# Minibinder substitutions against a Rap guanine nucleotide exchange factor 4-like protein

The binder covered a surface where helices meet a group of strands on the rap guanine nucleotide exchange factor 4-like protein from Aculeata. Leucines and phenylalanines made up much of this patch, with charged residues around it.

Target sequence: SLKPVIYLKEDIIYKASIEDDCMYFIASGTVVLITFSGKEIYHLHDGDHFGEAGLIYSNKRREESVIALEVCELLRLHRRDFKRLFTANSEFYNILEHIARERSKKIKTLEEQNFEIIKQ

Starting 69-residue binder: MSVRERVREELKSSREGRREVARELLAEEGGDYERAVRAALEAAKGQGVDPIEILYFVAILRAEAERAQ

Folding the sequences together gives this model.
């Protein structure tokens, strides 16, 4: 099977509300993370990561969509491999859970702001 | 400098050489992804390396292991 994965400009890496069990790292390129309602959250570049919630929480649906803004080379880390190779309750789990929570808070804030605008 | 020492160095200072070092580590471990990951974890143990950098390197090892097949 072919890994890493090459995405072209405007390709969707994953969509909000879909289950996905991978964390991704950007080897090269730029992606944008978007809320369910379409608001941009982050632009991420070479060396950045996203999707880490997929390693920590089972059966959790994505809170954001991720789209390639240019040709991207991504590296994937599957939850099954992560669990097999890393000891539970390790610093890896703790740091990823913290990051996932902080990103989830940002997403919820942006959705609340967007909802308030629509209510005007 | 041994491959494992170079892994430690790359994880602490720079990302530039990581693919080359990952390929060498994988080769040293006979192409076995899980052995290479465990070797990298051992090399980084107690060195204050950012866990995210370790996970990035693990993802590189996976990609290199798959490319070699």
């Amino acid at each position: 099977s072919l890994k890493p994965v090459i995405y072209l400009k405007e390709d969707i890496i994953y969509k909000a509300s879909i289950e996905d069990d991978c964390m991704y790292f950007i080897a090269s390129g730029t992606v944008v993370l978007i809320t369910f309602s379409g608001k941009e959250i982050y632009h991420l570049h070479d060396g950045d990561h996203f999707g880490e919630a997929g390693l920590i929480y089972s059966n959790k649906r994505r809170e954001e969509s991720v789209i390639a803004l240019e040709v991207c080379e991504l590296l994937r880390l599957h939850r099954r491999d992560f669990k097999r190779l890393f000891t539970a309750n390790s610093e890896f789990y703790n740091i990823l859970e913290h990051i996932a929570r902080e990103r989830s808070k940002k997403i919820k804030t942006l959705e609340e702001q967007n909802f308030e605008i629509i209510k005007q | 400098m041994s491959v494992r020492e170079r892994v430690r160095e790359e994880l602490k200072s720079s990302r530039e050489g990581r693919r080359e070092v990952a390929r060498e580590l994988l080769a040293e471990e006979g192409g076995d992804y899980e052995r290479a990951v465990r070797a990298a974890l051992e090399a980084a143990k107690g060195q204050g390396v950012d866990p995210i950098e370790i996970l990035y390197f693990v993802a590189i090892l996976r990609a290199e292991a798959e490319r070699a097949q």

Binder helix 4 lay across the nonpolar patch, while helix 3 met the target's Arg84, Leu85, Phe86 and Phe92. All structures and outcomes here were computed, and none was confirmed by experiment. Each mutant was made from and compared with the reference, meaning the best design up to that point. Substitutions always refer to the binder.

## 1. R15H, D50S, L55M and I60A

Binder loop residue Arg15 hydrogen-bonded to the backbone of target Gly47, and Leu55 in helix 4 sat among target Phe25, Phe82, Phe86, Phe92 and Leu96. Binder Asp50 and Ile60 only grazed target Ile95 and Leu75, respectively.

Predicted affinity decreased sharply. The model could not place the mutant reliably, and no single substitution could be blamed.

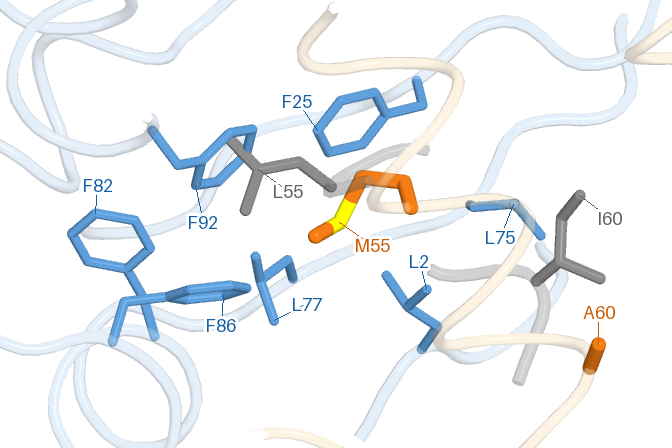
L55M and I60A near target Phe25, Leu75 and Phe86, with old side chains in gray, new ones in orange and target residues in blue. Dashes in these pictures mark polar contacts in a single prediction; a bond that most other predictions lack is treated as absent in the text.

## 2. A59S

Binder Ala59, in helix 4, rested against target Phe25 and Leu75.

The mutant was far less likely to bind, by the model, and its position was uncertain. Serine probably brought a hydroxyl into a nonpolar spot that offered no hydrogen bond to replace those with water.

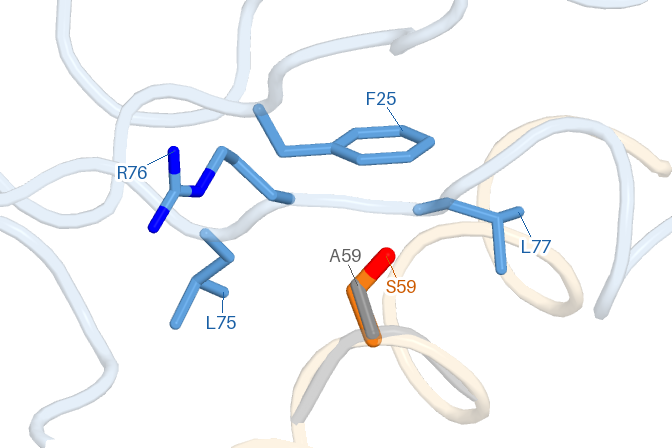
A59S overlaid on the reference, beside target Phe25 and Leu75.

## 3. A59V

The same alanine, facing target Phe25 and Leu75, became a larger, branched valine.

This was predicted to impair binding. Val59 kept both neighbors and reached target Leu77, but binder Glu34, Val37 and Leu41 lost packing against target Arg84, Leu85 and Phe86, respectively. The extra bulk may have eased helix 3 away. Together with the serine result, this suggested a site for something both small and nonpolar.

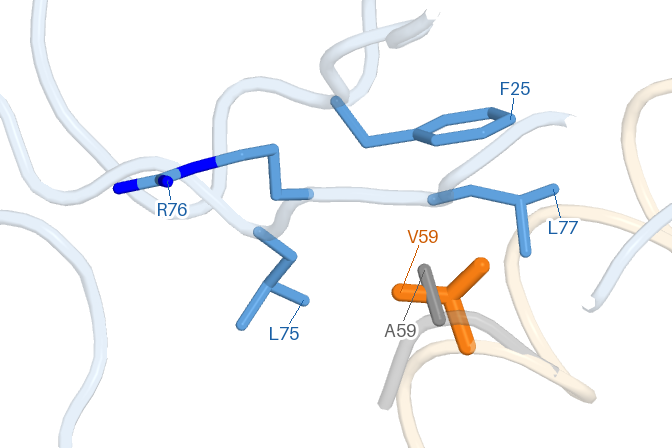
A59V with target Phe25, Leu75 and Leu77.

## 4. V58A

Binder Val58, in helix 4, made only glancing contact with target Leu77 and Phe86.

Predicted affinity increased, and the mutant became the reference. Ala58 settled against target Phe86, while in binder helix 3 Val37 gained target Phe86 and Arg38 gained target Leu85. Trimming the side chain apparently let both helices sit closer.

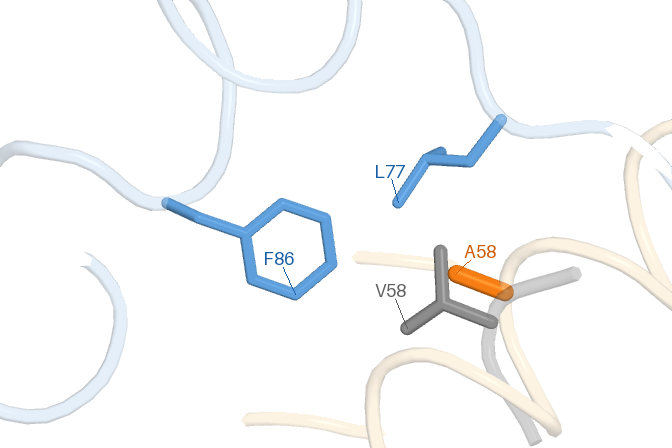
V58A with target Leu77 and Phe86.

## 5. E34L

Binder Glu34, in helix 3, formed a salt bridge with target Arg84 and leaned on target Leu85.

The substitution was predicted to impair binding severely. Leu34 touched both residues but could not form the salt bridge, so nonpolar contact seemed a poor replacement for the charge pair.

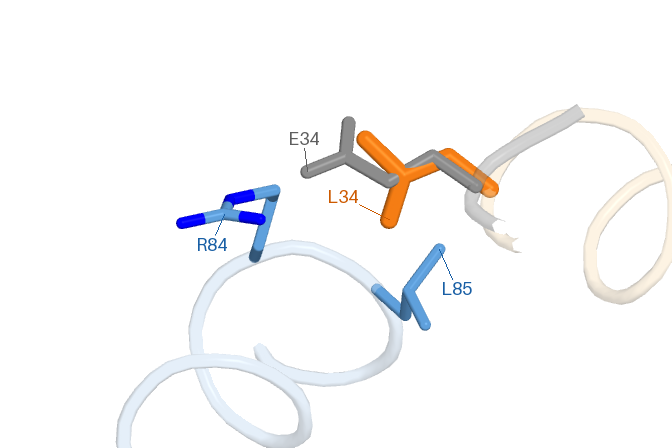
E34L with target Arg84 and Leu85.

## 6. L41Q and Y56Q

Binder Leu41, in helix 3, lay against target Phe86 and Phe92. Binder Tyr56, in helix 4, covered target Phe25 and Leu75.

By the model, the double mutant was much less likely to bind. No dependable arrangement emerged. Polar amides plausibly suited these oily surfaces poorly, although the two effects could not be separated.

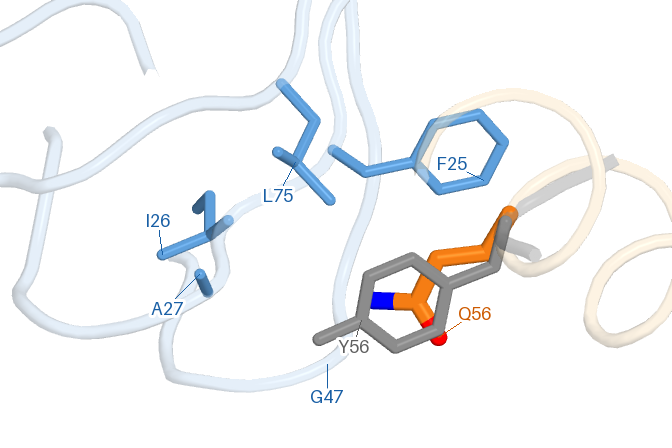
Y56Q near target Phe25, Ala27 and Leu75.

## 7. R15H, Y33R, D50V and A63M

Binder Arg15 bonded to the backbone of target Gly47, and Tyr33 in helix 3 touched target Asp81 and Leu85. Binder Asp50 and Ala63 just brushed target Ile95 and Leu75, respectively.

Predicted affinity fell steeply, and the binder's placement was unresolved. Histidine may be too short for the Gly47 bond, but R15H again came with other substitutions.

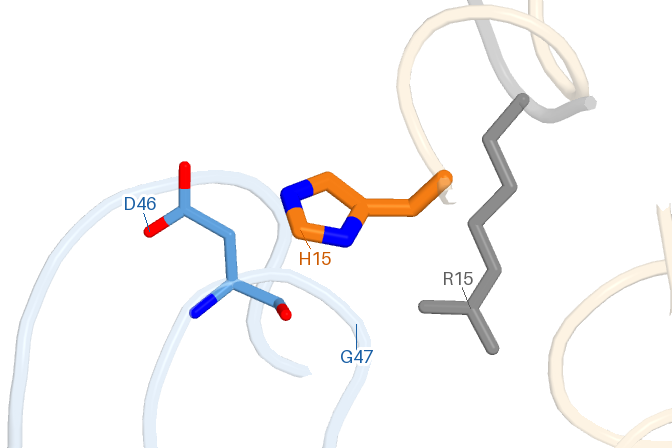
R15H near target Asp46 and Gly47.

## 8. R19W and Y56L

Binder Arg19, in helix 2, paired with target Glu73, while binder Tyr56 lay over target Phe25 and Leu75.

The pair was predicted to impair binding greatly. The binder shifted: Trp19 found no lasting partner, Leu56 moved to target Phe92, and Ala59 left target Leu75. Losing the salt bridge, the ring at 56 or both may have loosened its hold on the strands.

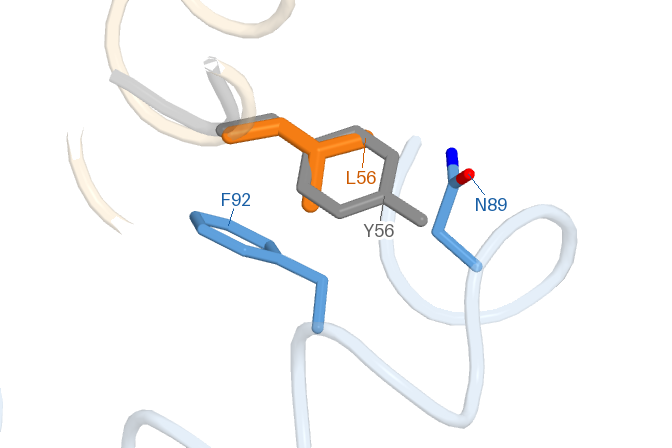
Y56L near target Asn89 and Phe92, with the reference overlaid on the mutant.

## 9. Y33F, E34Y, R38W and L55W

Binder Tyr33, Glu34 and Arg38 surrounded target Leu85, with Tyr33 also touching target Asp81 and Glu34 bridging to target Arg84. Binder Leu55 nestled among target Phe25, Leu77, Phe82, Phe86, Phe92 and Leu96.

This mutant was far less likely to bind, by the model, which found no trustworthy placement. Crowding by the new rings and loss of the salt bridge were both possible causes.

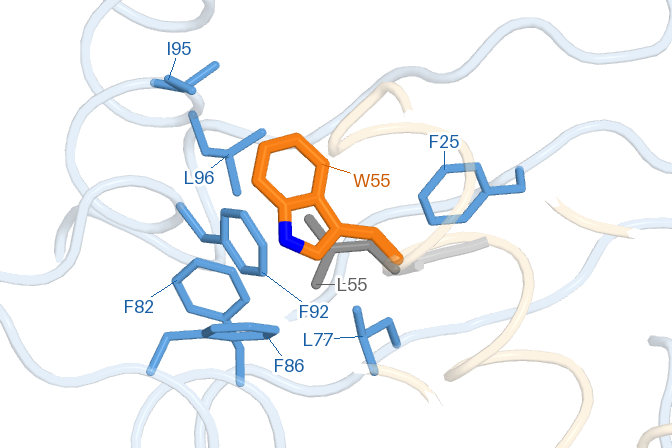
L55W among target Phe25, Phe82, Phe86 and Phe92.

## 10. I52L

Binder Ile52, near the start of helix 4, contacted target Ile95.

Predicted affinity was essentially unchanged, and the reference was retained. Leu52 also reached target His49 and Ile99, so a similarly sized nonpolar residue fitted, but the added contacts brought no evident benefit.

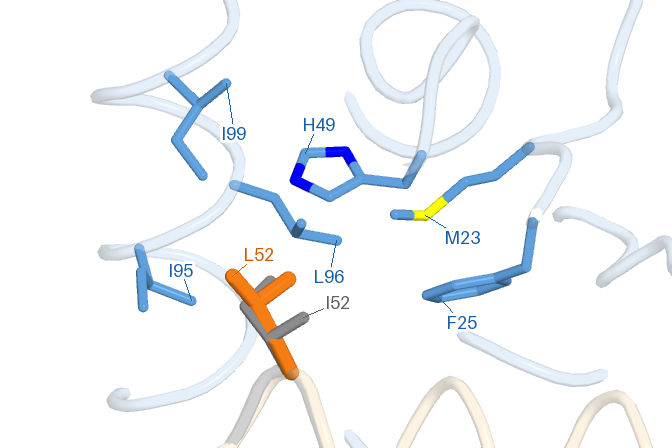
I52L with target His49, Ile95 and Ile99.

## 11. S13T

Binder Ser13, in helix 1, had no persistent contact with the target.

The mutant was about as likely to bind as the reference, by the model, and was not adopted. Thr13 also stayed clear of the target, which probably explained the indifference.

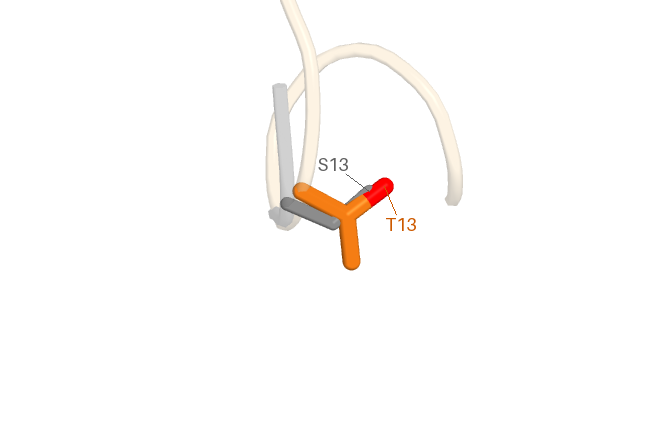
S13T, with no target residue near enough to be drawn.

## 12. L55Y

Binder Leu55 occupied the pocket lined by target Phe25, Leu77, Phe82, Phe86, Phe92 and Leu96.

A large decrease in affinity was predicted, and the binder could not be positioned with confidence. Tyrosine's rigid ring and hydroxyl were probably ill suited to a nonpolar pocket that leucine already filled.

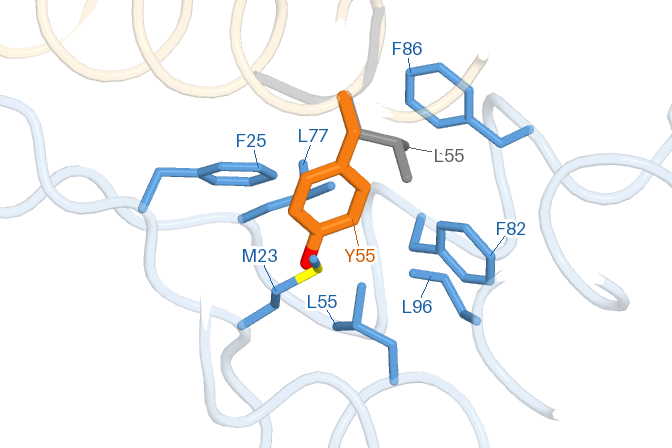
L55Y overlaid on the reference, among target Phe25, Leu77, Phe82 and Phe86.

## 13. R15M, E34H, D50P and L55V

Binder Arg15 held the backbone of target Gly47, Glu34 paired with target Arg84, and Leu55 filled the phenylalanine-lined pocket. Binder Asp50 lightly touched target Ile95.

Together these were predicted to impair binding badly, and the complex was poorly defined. Methionine cannot donate a side-chain hydrogen bond, histidine lacks the negative charge, and valine may underfill the pocket. Any of these, or the proline, could have contributed.

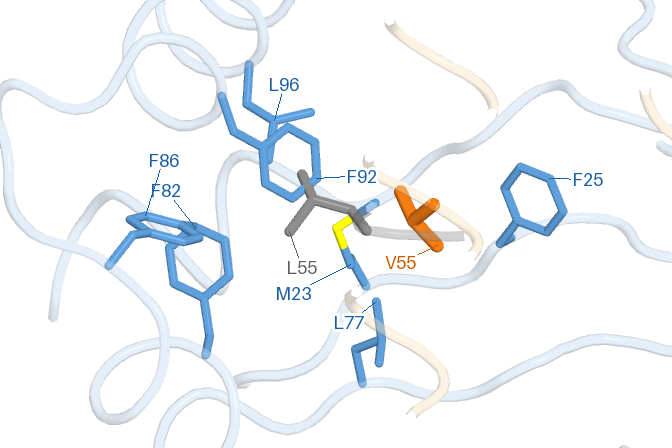
L55V among target Phe25, Phe82, Phe86 and Leu96.

## 14. E34P

Proline replaced binder Glu34, the helix 3 residue that bridged to target Arg84 and touched target Leu85.

The model made this mutant much less likely to bind and gave it no reliable position. Like leucine, proline removed the charge, and it may also have disturbed the helix.

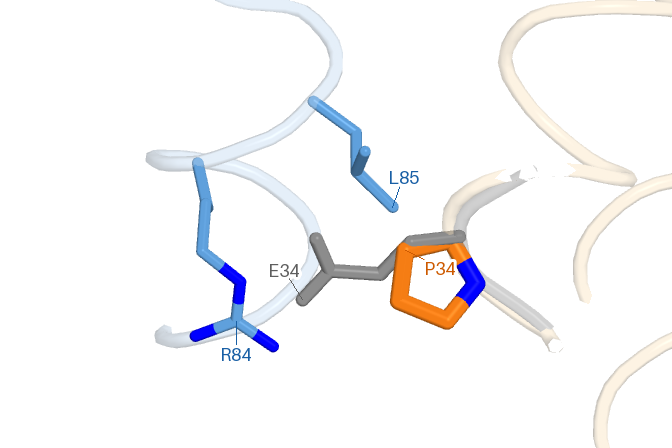
E34P overlaid on the reference, beside target Arg84 and Leu85.

## 15. S13T, E34D, L41I and Y56H

Binder Ser13 was away from the interface, and Glu34 engaged target Arg84 and Leu85. Binder Leu41 met target Phe86 and Phe92, while Tyr56 met target Phe25 and Leu75.

The combination was predicted to improve binding and was carried forward as the reference. Asp34 kept the salt bridge and the Leu85 contact, consistent with a need for negative charge. Ile41 retained only target Phe86, His56 retained only target Phe25, and Thr13 remained uninvolved. The contacts did not explain the gain, and no one substitution could be credited.

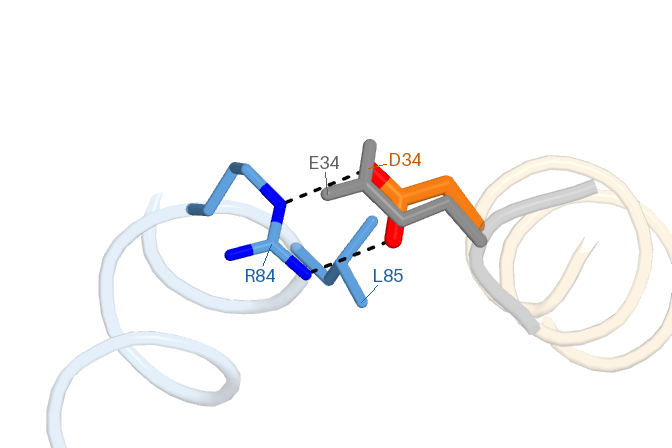
E34D with target Arg84 and Leu85.

## 16. I60V and R62Q

In binder helix 4, Ile60 skimmed target Leu75. Binder Arg62 formed a salt bridge with target Asp81 but also lay near the positively charged target Arg84.

Predicted affinity rose, making this mutant the reference. Val60 still skimmed Leu75, Gln62 lightly touched target Arg76, His78 and Asp81, and binder Ile52 made firmer contact with target Ile95. Relief of repulsion from Arg84 may have outweighed the lost salt bridge, though neither substitution was tested alone.

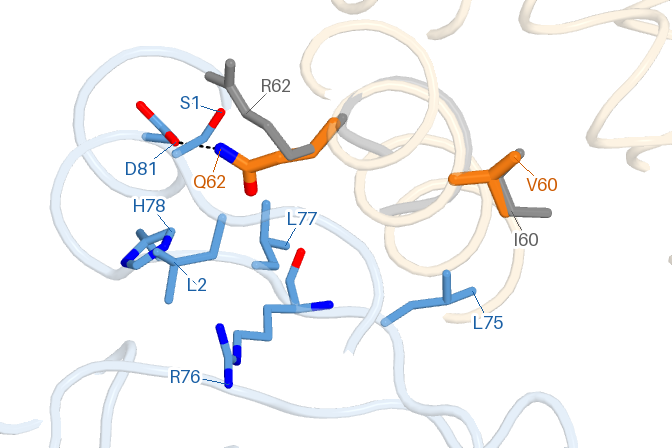
R62Q and I60V near target Leu75, Arg76, His78 and Asp81.

## 17. R19A, A59G, Q62L and E66N

Binder Arg19 paired with target Glu73, and Ala59 rested on target Phe25 and Leu75. Binder Gln62 grazed target Arg76, His78 and Asp81, and Glu66 grazed target Leu2.

The set was predicted to impair binding strongly. The binder moved, leaving Ala19 without a partner and Gly59 just touching target Phe25 and Gly47. Leu62 reached target Phe25, Leu75, Leu77 and Leu85, and Asn66 bonded to the backbone of target Leu2.

Binder Arg15 traded its bond to target Gly47 for a salt bridge with target Asp48, and His56 bonded to the backbone of target Asp46. Binder Asp34 lost target Arg84, and Tyr33 lost target Asp81. The new contacts apparently could not make up for the original ones.

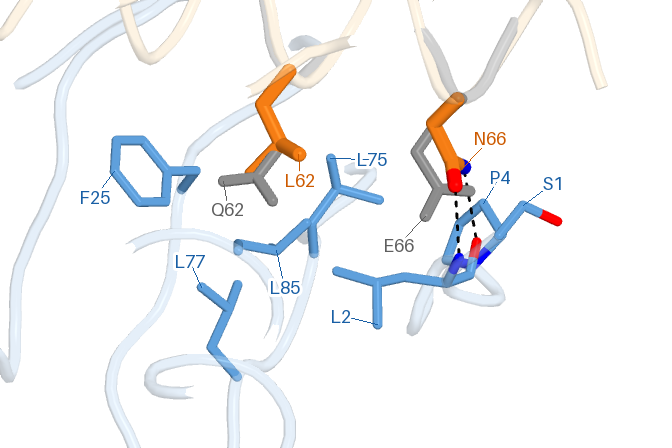
Q62L and E66N near target Leu2, Phe25, Leu75 and Leu77, with the reference overlaid on the mutant.

## 18. I41T and I52V

Binder Ile41 lay against target Phe86, and binder Ile52 against target Ile95.

Predicted affinity dropped substantially, and the binder's location became uncertain. Both substitutions shortened nonpolar side chains and threonine added a hydroxyl, so poorer hydrophobic coverage at either site was a plausible cause.

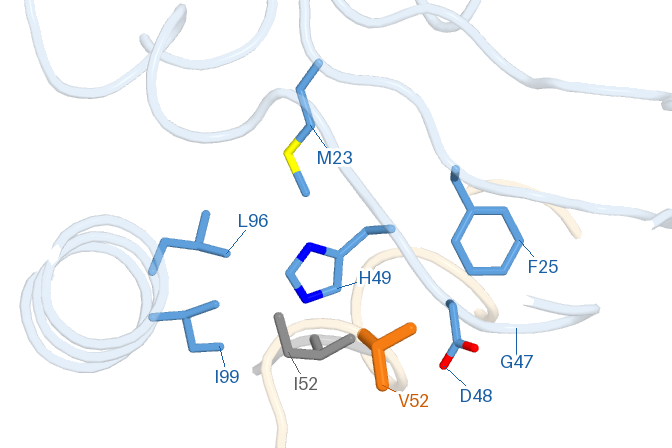
I52V near target His49, Leu96 and Ile99.

## The best design

Mutant 16 was the best overall, carrying S13T, E34D, L41I, Y56H, V58A, I60V and R62Q. Its interface was modelled with confidence, and it was far more likely to bind than the starting design, by the model.

Final sequence: MSVRERVREELKTSREGRREVARELLAEEGGDYDRAVRAAIEAAKGQGVDPIEILHFAAVLQAEAERAQ

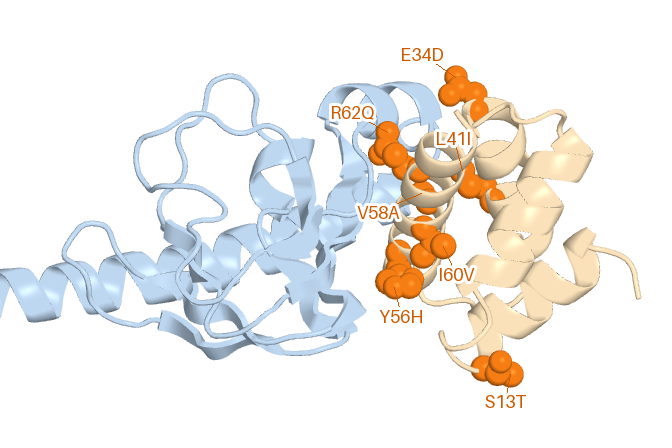
The final complex, with the target in pale blue, the binder in pale orange and side chains that differ from the start as orange spheres.

## What the target wants from a binder

The predictions favored a close, nonpolar fit along binder helix 4. Leu55 filled the pocket around target Phe82, Phe86, Phe92 and Leu96, flanked by binder Pro51, Ile54 and either isoleucine or leucine at 52. Alanine was preferred at binder 58, against target Phe86, and at 59, against target Phe25 and Leu75. A ring at binder 56, tyrosine or histidine, covered target Phe25.

On binder helix 3, the predictions favored an acidic residue at 34 for target Arg84, with Tyr33, Val37, Arg38 and leucine or isoleucine at 41 covering target Leu85 and Phe86. Binder Arg15 and Arg19 supplied polar links to target Gly47 and Glu73, though neither was changed alone. Neutral glutamine at binder 62 suited the mixed charges of target Asp81 and Arg84, on the evidence of a double substitution.

The clearest things to avoid in the binder were tyrosine at 55, serine or valine at 59, valine at 58 and loss of the negative charge at 34. Extra contacts were no guarantee of higher predicted affinity, especially when they displaced existing ones.